Student: The target is a helix-turn-helix protein from Oxalobacteraceae: MQFNKNQFGVPQYPHDDARRLFVLASAIDLLERPTSSAIDDLTGIDKTTIDSEVDKLREQYGMVIHKFGEIYRIESWGKILNKEIVAKAMKAED

The starting binder is a nanobody: QVQLVETGGGLVQPGGSLRLSCTASGFPISSFLMRWVRQAPGKGLEWLSGIIGRNDFVTYADSVKGRFTISRDNAKNTLYLQMNSLQPDDTAVYFCAAANLDGSGGSSRGGAPDYWGQGTQVTVSS

In silico complex, binder last:
């Protein structure tokens, strides 16, 4: 299974693919200043949808993610995801 | 006064190796998203490898994985690309690029790098 990568090397998973959410989680973890605009610039995930996509991480994966002003911060990965799991999606590893 | 300067390109035979360097001035590379991109004759830009974040999270394009190694030396403010097992289709101009994703981007998609080097030519020919 092959996916195009953007100019930063971030895989462009289909819209309904769970790995797209893992790319989002990985971007919040990796960026120094993870705003909706910075996440969009890095990943290509539309900045206007990032609040709702973050809600999916909260509701479906049990993550605790706070938004302080414009900055997202992961407070807890929950019991399902961690840095290593989402990093595999960011690297396009199985 | 920000500048990226690539060196280390040249002519090499198939199967050979080259090490590219990209020295930055005017900013610390440790704070930027650093990457290597190439442009083969008559083709668009191809992302090759990058370092994301402050902890050296490295990624590679499938076309170079296992052959190329990205690294950096923050004390020298220099990014490297070790290229092994070079083949004629690796012939291209190789660019170093640096992006500061500080959340000030507009409506553009895919993000734009803030700074680019001049490029260094790599030619693989027998």
């Amino acid at each position: 299974m092959q996916f195009n990568k953007n100019q930063f090397g971030v895989p462009q998973y289909p819209h309904d693919d769970a790995r797209r959410l893992f790319v989002l989680a990985s971007a919040i973890d990796l960026l120094e200043r993870p705003t909706s605009s910075a996440i969009d610039d890095l990943t290509g995930i539309d900045k206007t949808t990032i609040d709702s996509e973050v809600d999916k991480l909260r509701e479906q994966y049990g993550m605790v993610i706070h938004k302080f002003g414009e900055i997202y911060r992961i407070e807890s990965w929950g019991k399902i995801l961690n840095k290593e799991i989402v990093a595999k999606a960011m690297k396009a590893e199985d | 006064q920000v500048q990226l300067v690539e060196t280390g390109g040249g002519l090499v035979q198939p199967g050979g190796s080259l090490r590219l360097s990209c020295t930055a001035s005017g900013f610390p590379i440790s704070s930027f998203l650093m990457r290597w991109v190439r442009q083969a004759p008559g083709k668009g830009l191809e992302w090759l490898s990058g370092i994301i974040g402050r902890n050296d999270f490295v990624t590679y394009a499938d076309s170079v994985k296992g052959r190329f190694t990205i690294s950096r030396d923050n004390a020298k403010n220099t990014l490297y690309l070790q290229m092994n097992s070079l083949q004629p289709d690796d012939t291209a101009v190789y660019f170093c690029a640096a992006a500061n994703l500080d959340g000030s981007g507009g409506s553009s998609r895919g993000g734009a790098p803030d700074y680019w080097g001049q490029g260094t030519q790599v030619t693989v020919s027998s």

Where do they meet?

Tutor: The site includes target loop residues Gln7, Phe8, Gly9, Leu31 and Glu32, and helical residues Leu30, Ala38, Asp41, Leu42, Ala87, Met90 and Lys91. Binder Leu33, Arg35, Trp47 and Ala99 surround target Phe8, while binder Phe57 and Leu101 rest on largely nonpolar patches. All structures and binding effects here are computed predictions, not experimental measurements.

Student: Each round builds on the parent, the best design so far. What does p.Gly111Leu do in CDR3?

Tutor: Predicted affinity decreases. Gly111 only grazes target Asp41, and the leucine variant cannot be placed reliably, so crowding is just a possible explanation.

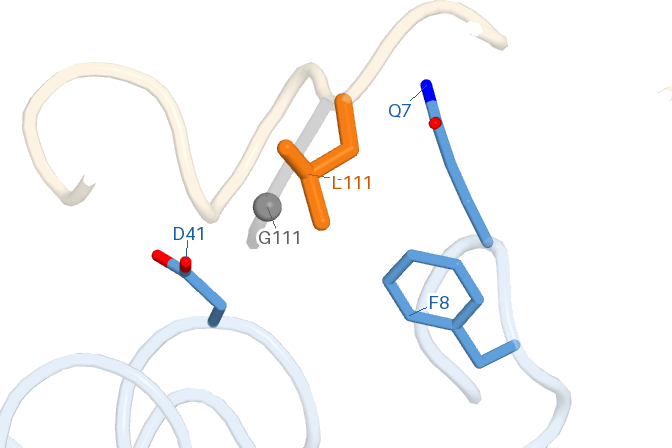
Close-up of p.Gly111Leu, with the old side chain gray, the new one orange, and target Gln7, Phe8 and Asp41 blue. Each close-up shows one of several predicted models, with close polar atoms joined by dashes; the text goes by what most predictions agree on, which may be fewer bonds.

Student: And p.Ser108Arg in the same loop?

Tutor: Predicted affinity is about the same, so the parent stays. Serine has no lasting contact, and arginine merely brushes target Lys47, a like charge.

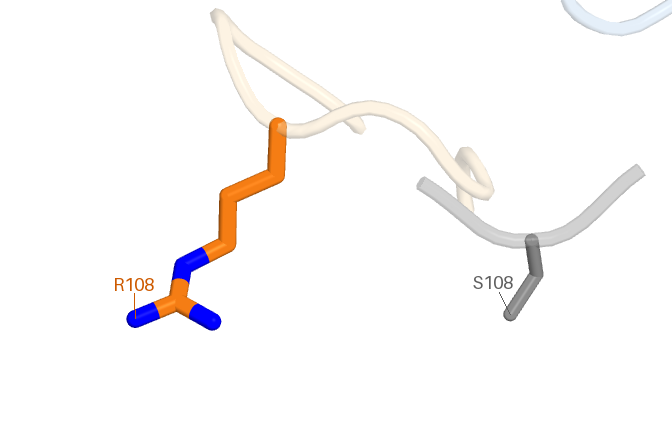
The site of p.Ser108Arg, with the old binder overlaid on the new pose.

Student: What about p.Leu101Tyr, also in CDR3?

Tutor: It is strongly disfavored by the calculation. Leucine nestles against target Leu31 and Leu42, whereas tyrosine leaves the pose uncertain. Its larger, polar-tipped ring may fit that patch poorly.

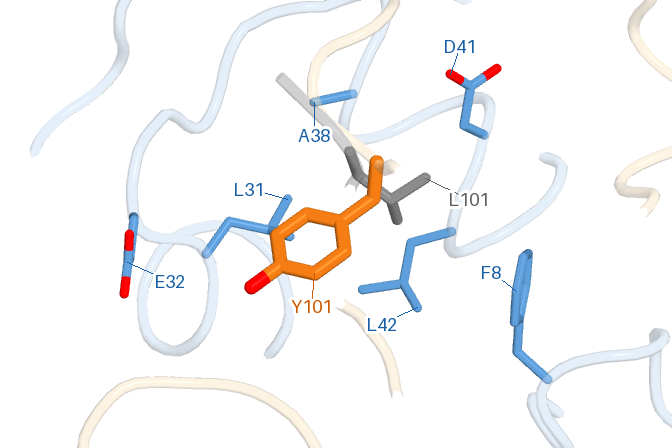
The p.Leu101Tyr mutation beside target Phe8, Leu31, Ala38 and Leu42.

Student: How does p.Gly111Ala fare?

Tutor: The calculation shows no real preference, and glycine stays. The faint touch on target Asp41 disappears, while binder Leu101 gains contact with target Phe8. A methyl group seems tolerable where leucine is not.

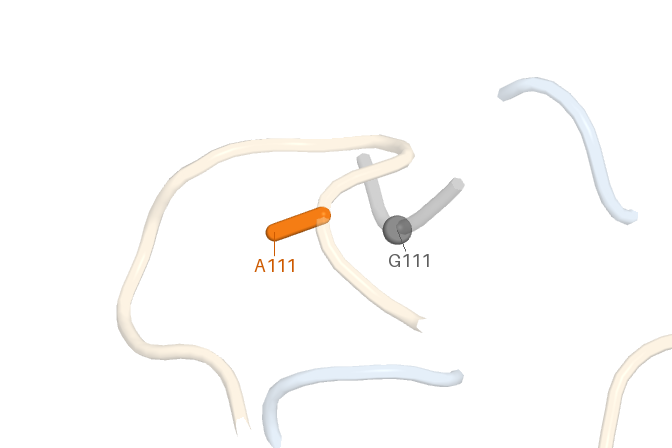
Old and new binders overlaid at p.Gly111Ala.

Student: What happens with p.Arg35Val in CDR1?

Tutor: Predicted affinity drops. Arginine lies against target Phe8 and hydrogen-bonds to the backbone of target Gln7. Valine's short side chain cannot donate that bond, though there is no dependable pose to inspect.

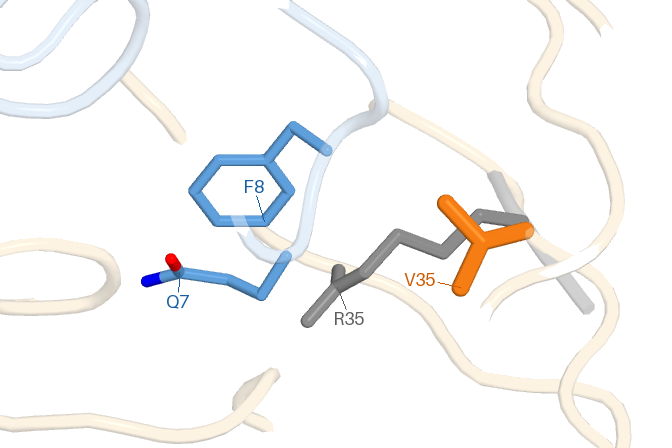
The p.Arg35Val mutation with target Gln7 and Phe8.

Student: And p.Asp102Gly in CDR3?

Tutor: Predicted affinity increases, making this the new parent. The residue's backbone hydrogen bond switches from target Arg33 to Asp41, and binder Leu101 gains target Phe8 and Ala38. Glycine may let the loop settle closer while removing a negative charge near that target aspartate.

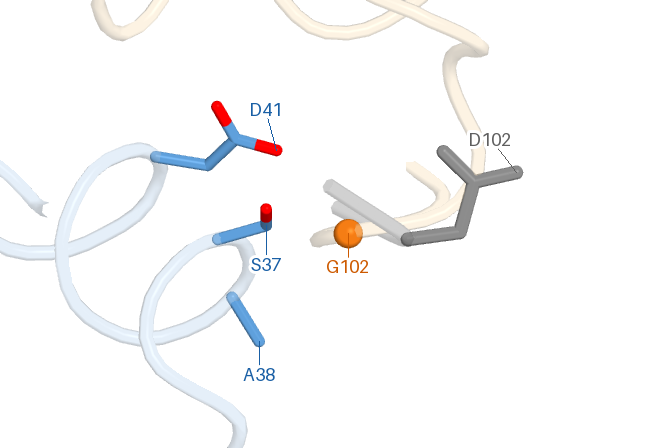
Overlay for p.Asp102Gly, with target Ser37, Ala38 and Asp41.

Student: What does p.Ser31Asp/p.Leu101Val do?

Tutor: The pair is disfavored by the calculation. In CDR1, binder position 31 loses its light contact with target Glu32, perhaps through charge repulsion. Val101 keeps target Ala38 and Asp41 but loses Phe8 and Leu42, although binder Leu33 picks up the latter. Either mutation could be responsible.

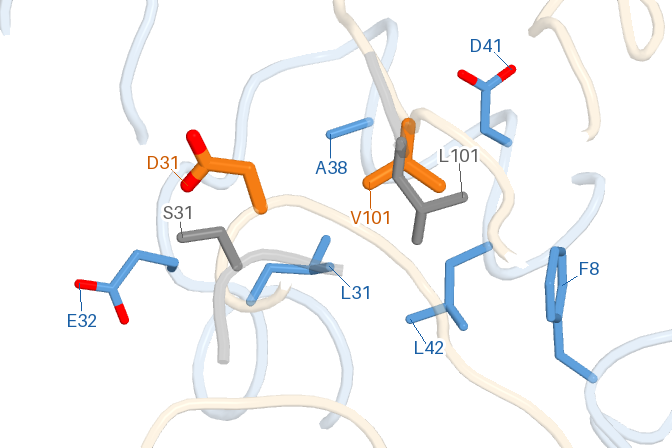
The p.Ser31Asp/p.Leu101Val pair with target Phe8, Glu32, Ala38, Asp41 and Leu42.

Student: How about p.Ala112Lys in CDR3?

Tutor: It lowers predicted affinity. Alanine sits against target Asp41, but lysine forms no salt bridge there and only skims target Gln7. Binder Ile52 also loses target Leu30, and binder Asp62 its hydrogen bond to target Gln2. The long side chain may not fit.

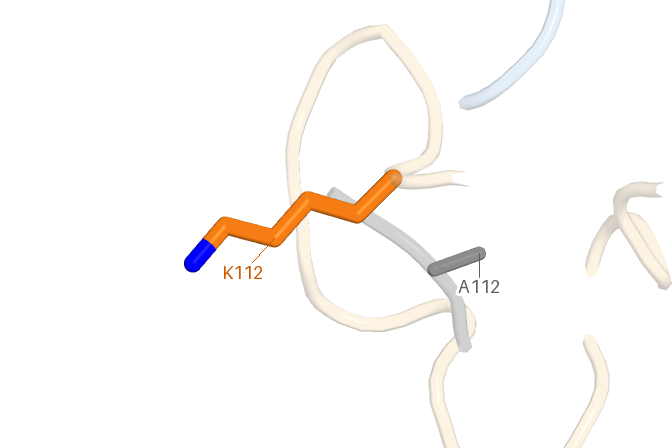
Old and new binders superimposed at p.Ala112Lys.

Student: And p.Gly106Arg in that loop?

Tutor: Predicted affinity hardly moves, and the parent is unchanged. Glycine has no stable contact and arginine just reaches target Ser37, while the bond from binder Asp62 to target Gln2 is lost.

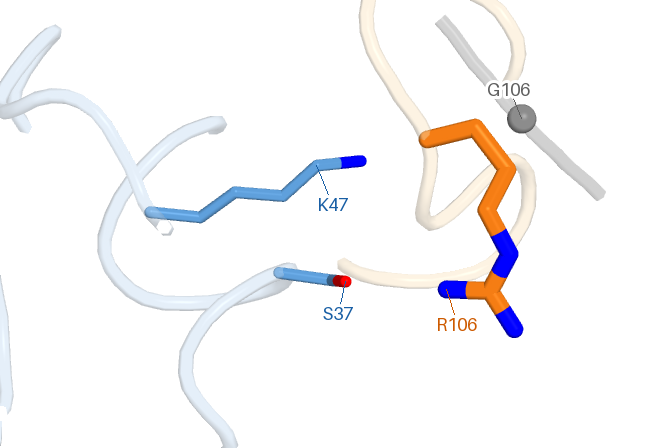
The p.Gly106Arg mutation with target Ser37 and Lys47.

Student: What comes of p.Ala112Pro?

Tutor: It is favored by the calculation and carried forward. Proline keeps target Asp41 and adds Phe8, although binder Ile52 loses target Leu30 and binder Leu101 loses target Phe8. The compact ring may supply nonpolar surface while stiffening CDR3.

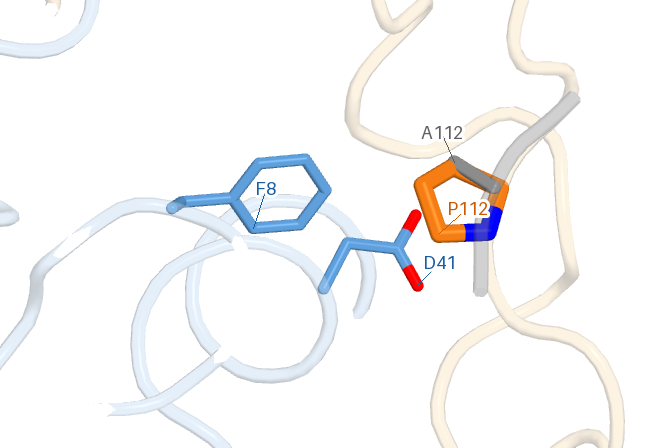
The p.Ala112Pro mutation with target Phe8 and Asp41.

Student: What about p.Phe57Val in CDR2?

Tutor: Predicted affinity decreases sharply. Phenylalanine spans target Leu30, Ala87, Met90 and Lys91, of which valine retains only Leu30 and Lys91. Binder Ile52 and Thr59 gain contacts on that patch, apparently without replacing the ring. Binder Leu101 also loses target Ala38, and Gly102 its bond to target Asp41.

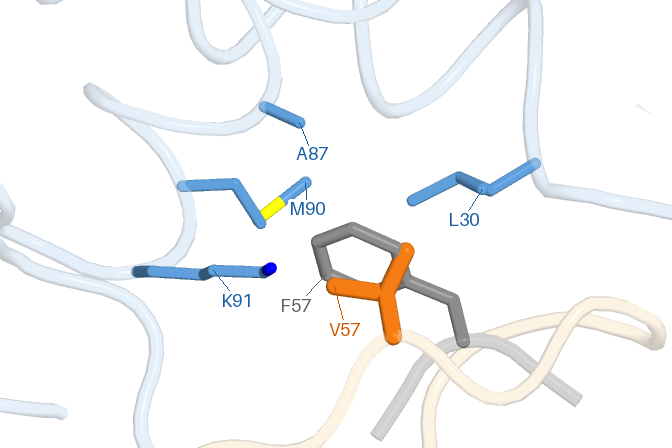
The p.Phe57Val mutation with target Leu30, Ala87, Met90 and Lys91.

Student: And the round with p.Leu101Asp/p.Gly105Asn?

Tutor: The calculation strongly disfavors it. Leucine's packing against target Ala38, Asp41 and Leu42 gives way to glancing contacts with target Arg33 and Ala38. Binder position 105 stops brushing target Lys47, while binder Arg35 gains a hydrogen bond to target Gln7. A carboxylate probably suits this nonpolar and acidic surface badly, but the mutations are not separated.

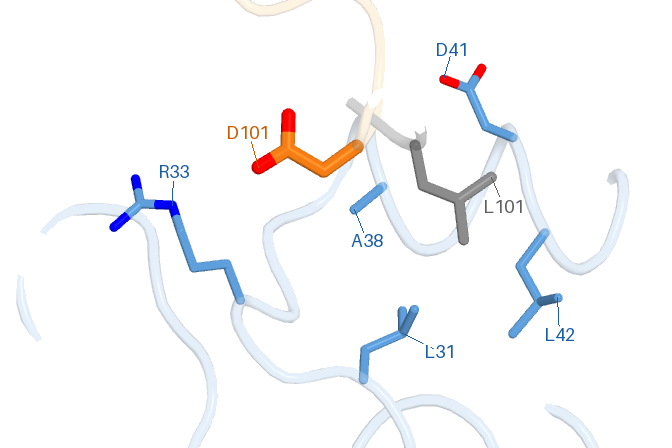
The p.Leu101Asp mutation with target Arg33, Ala38, Asp41 and Leu42.

Student: How does p.Ser31Lys/p.Gly106Arg do?

Tutor: Predicted affinity increases, and both enter the parent. Lys31 turns a slight touch on target Glu32 into a salt bridge, and Arg106 forms another with target Asp41, where glycine offered nothing. Binder Leu101 regains target Phe8. Charge complementarity is a plausible reason, but Arg106 alone makes little difference on an earlier parent and Lys31 is never tried alone, so the credit belongs to the pair.

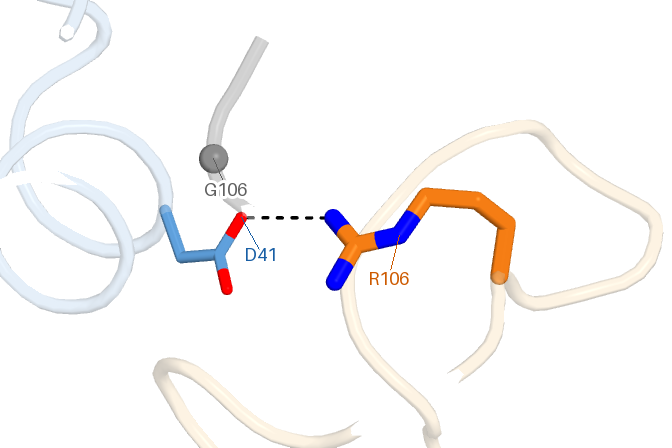
Overlay for p.Gly106Arg, with target Asp41.

Student: What does p.Gly102Thr do?

Tutor: It brings a large decrease in predicted affinity. The backbone bond returns from target Asp41 to Arg33. Binder Leu101 trades target Phe8 and Ala38 for Leu31, and binder Pro112 loses target Phe8. Threonine is uncharged yet bonds as aspartate did, suggesting that glycine's size or flexibility matters beyond charge.

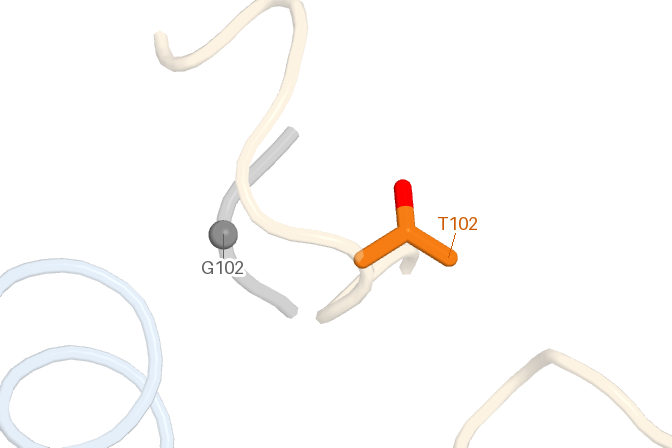
Old and new binders overlaid at p.Gly102Thr.

Student: And p.Arg35Leu?

Tutor: This is heavily disfavored by the calculation. Both side chains contact target Phe8, but the pose shifts and binder Pro112 leaves target Phe8 and Asp41. Together with valine, this suggests that a shorter nonpolar side chain cannot replace arginine's reach and polar tip.

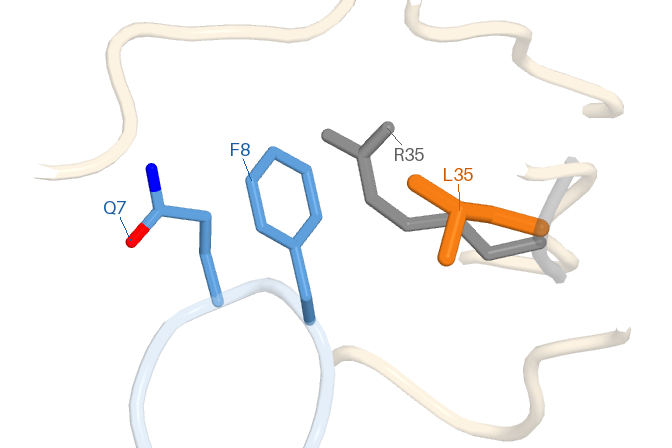
The p.Arg35Leu mutation with target Gln7 and Phe8.

Student: What about p.Phe57Tyr?

Tutor: Predicted affinity falls. The ring still meets target Leu30, Met90 and Lys91 but loses Ala87. The added hydroxyl may be awkward on this mostly nonpolar surface.

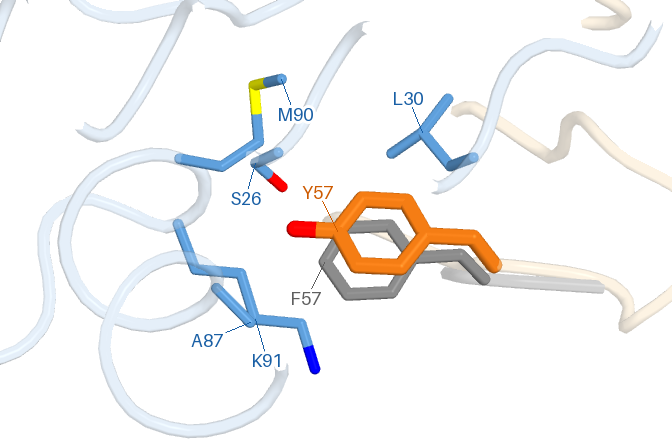
The p.Phe57Tyr mutation with target Ser26, Leu30, Ala87, Met90 and Lys91.

Student: How does p.Asn55Gly fare in CDR2?

Tutor: The calculation disfavors it by a wide margin. Neither residue steadily touches the target, so the contacts do not explain this. An effect on loop shape is possible.

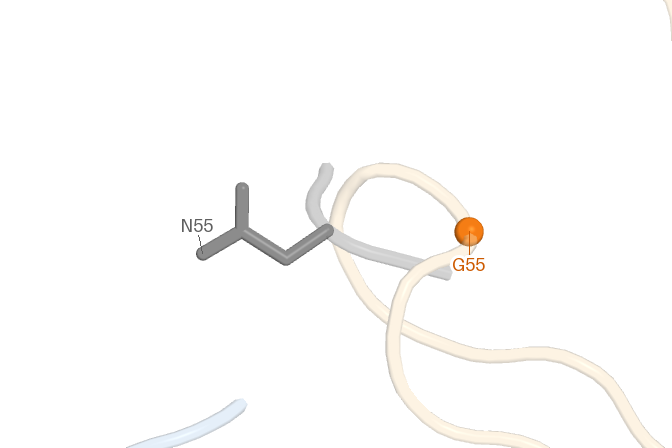
Old and new binders superimposed at p.Asn55Gly.

Student: And p.Leu33Ile in CDR1?

Tutor: Predicted affinity decreases. Either residue contacts target Phe8, but binder Leu101 loses target Phe8 and Ala38, and Gly102 loses its bond to target Asp41. Branching nearer the backbone may disturb how CDR3 sits.

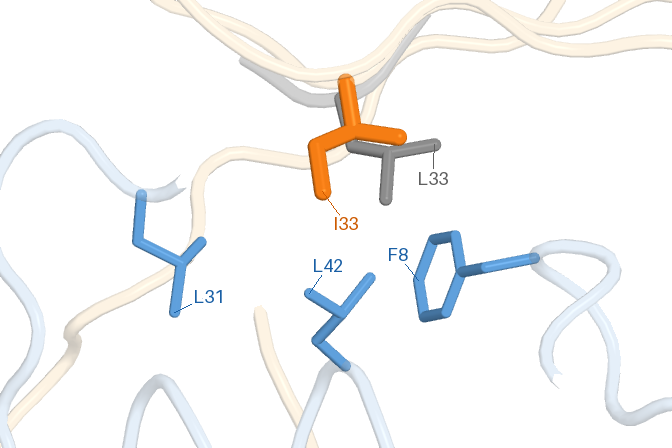
The p.Leu33Ile mutation with target Phe8, Leu31 and Leu42.

Student: Which design ranks highest overall?

Tutor: The one carrying p.Ser31Lys/p.Asp102Gly/p.Gly106Arg/p.Ala112Pro. The calculation favors it greatly over the start and models its interface confidently. Its sequence is: QVQLVETGGGLVQPGGSLRLSCTASGFPISKFLMRWVRQAPGKGLEWLSGIIGRNDFVTYADSVKGRFTISRDNAKNTLYLQMNSLQPDDTAVYFCAAANLGGSGRSSRGGPPDYWGQGTQVTVSS

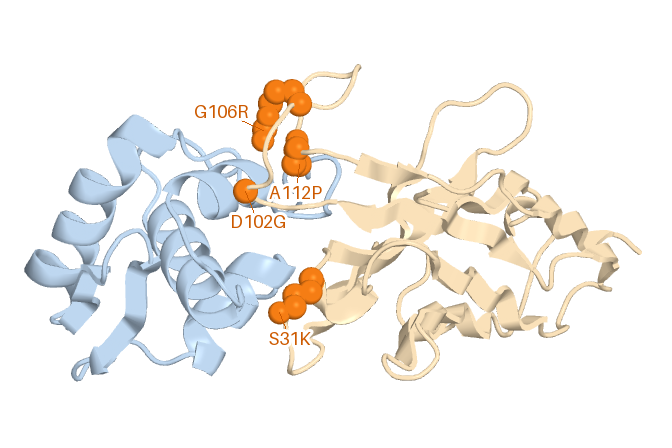
The final complex, target pale blue and binder pale orange, with side chains that differ from the start as orange spheres.

Student: So what does this target want from a binder?

Tutor: The predictions favor enclosing target Phe8 with binder Leu33, Arg35, Trp47, Ala99, Leu101 and Pro112. Leucine at 101 also covers target Ala38, Asp41 and Leu42, while phenylalanine at 57 spans target Leu30, Ala87, Met90 and Lys91. Glycine is preferred at 102, where its backbone bonds to target Asp41. Positive side chains at binder 31 and 106 are favored together, facing target Glu32 and Asp41.

In the binder, the predictions argue against tyrosine at 57 or 101, valine at 57, isoleucine at 33, short nonpolar replacements for Arg35, aspartate or threonine at 102, leucine at 111 and lysine at 112. Smaller or acidic residues at 101 also look unfavorable, though they appear only in paired mutations. Asn55 is preferred over glycine even without a steady target contact.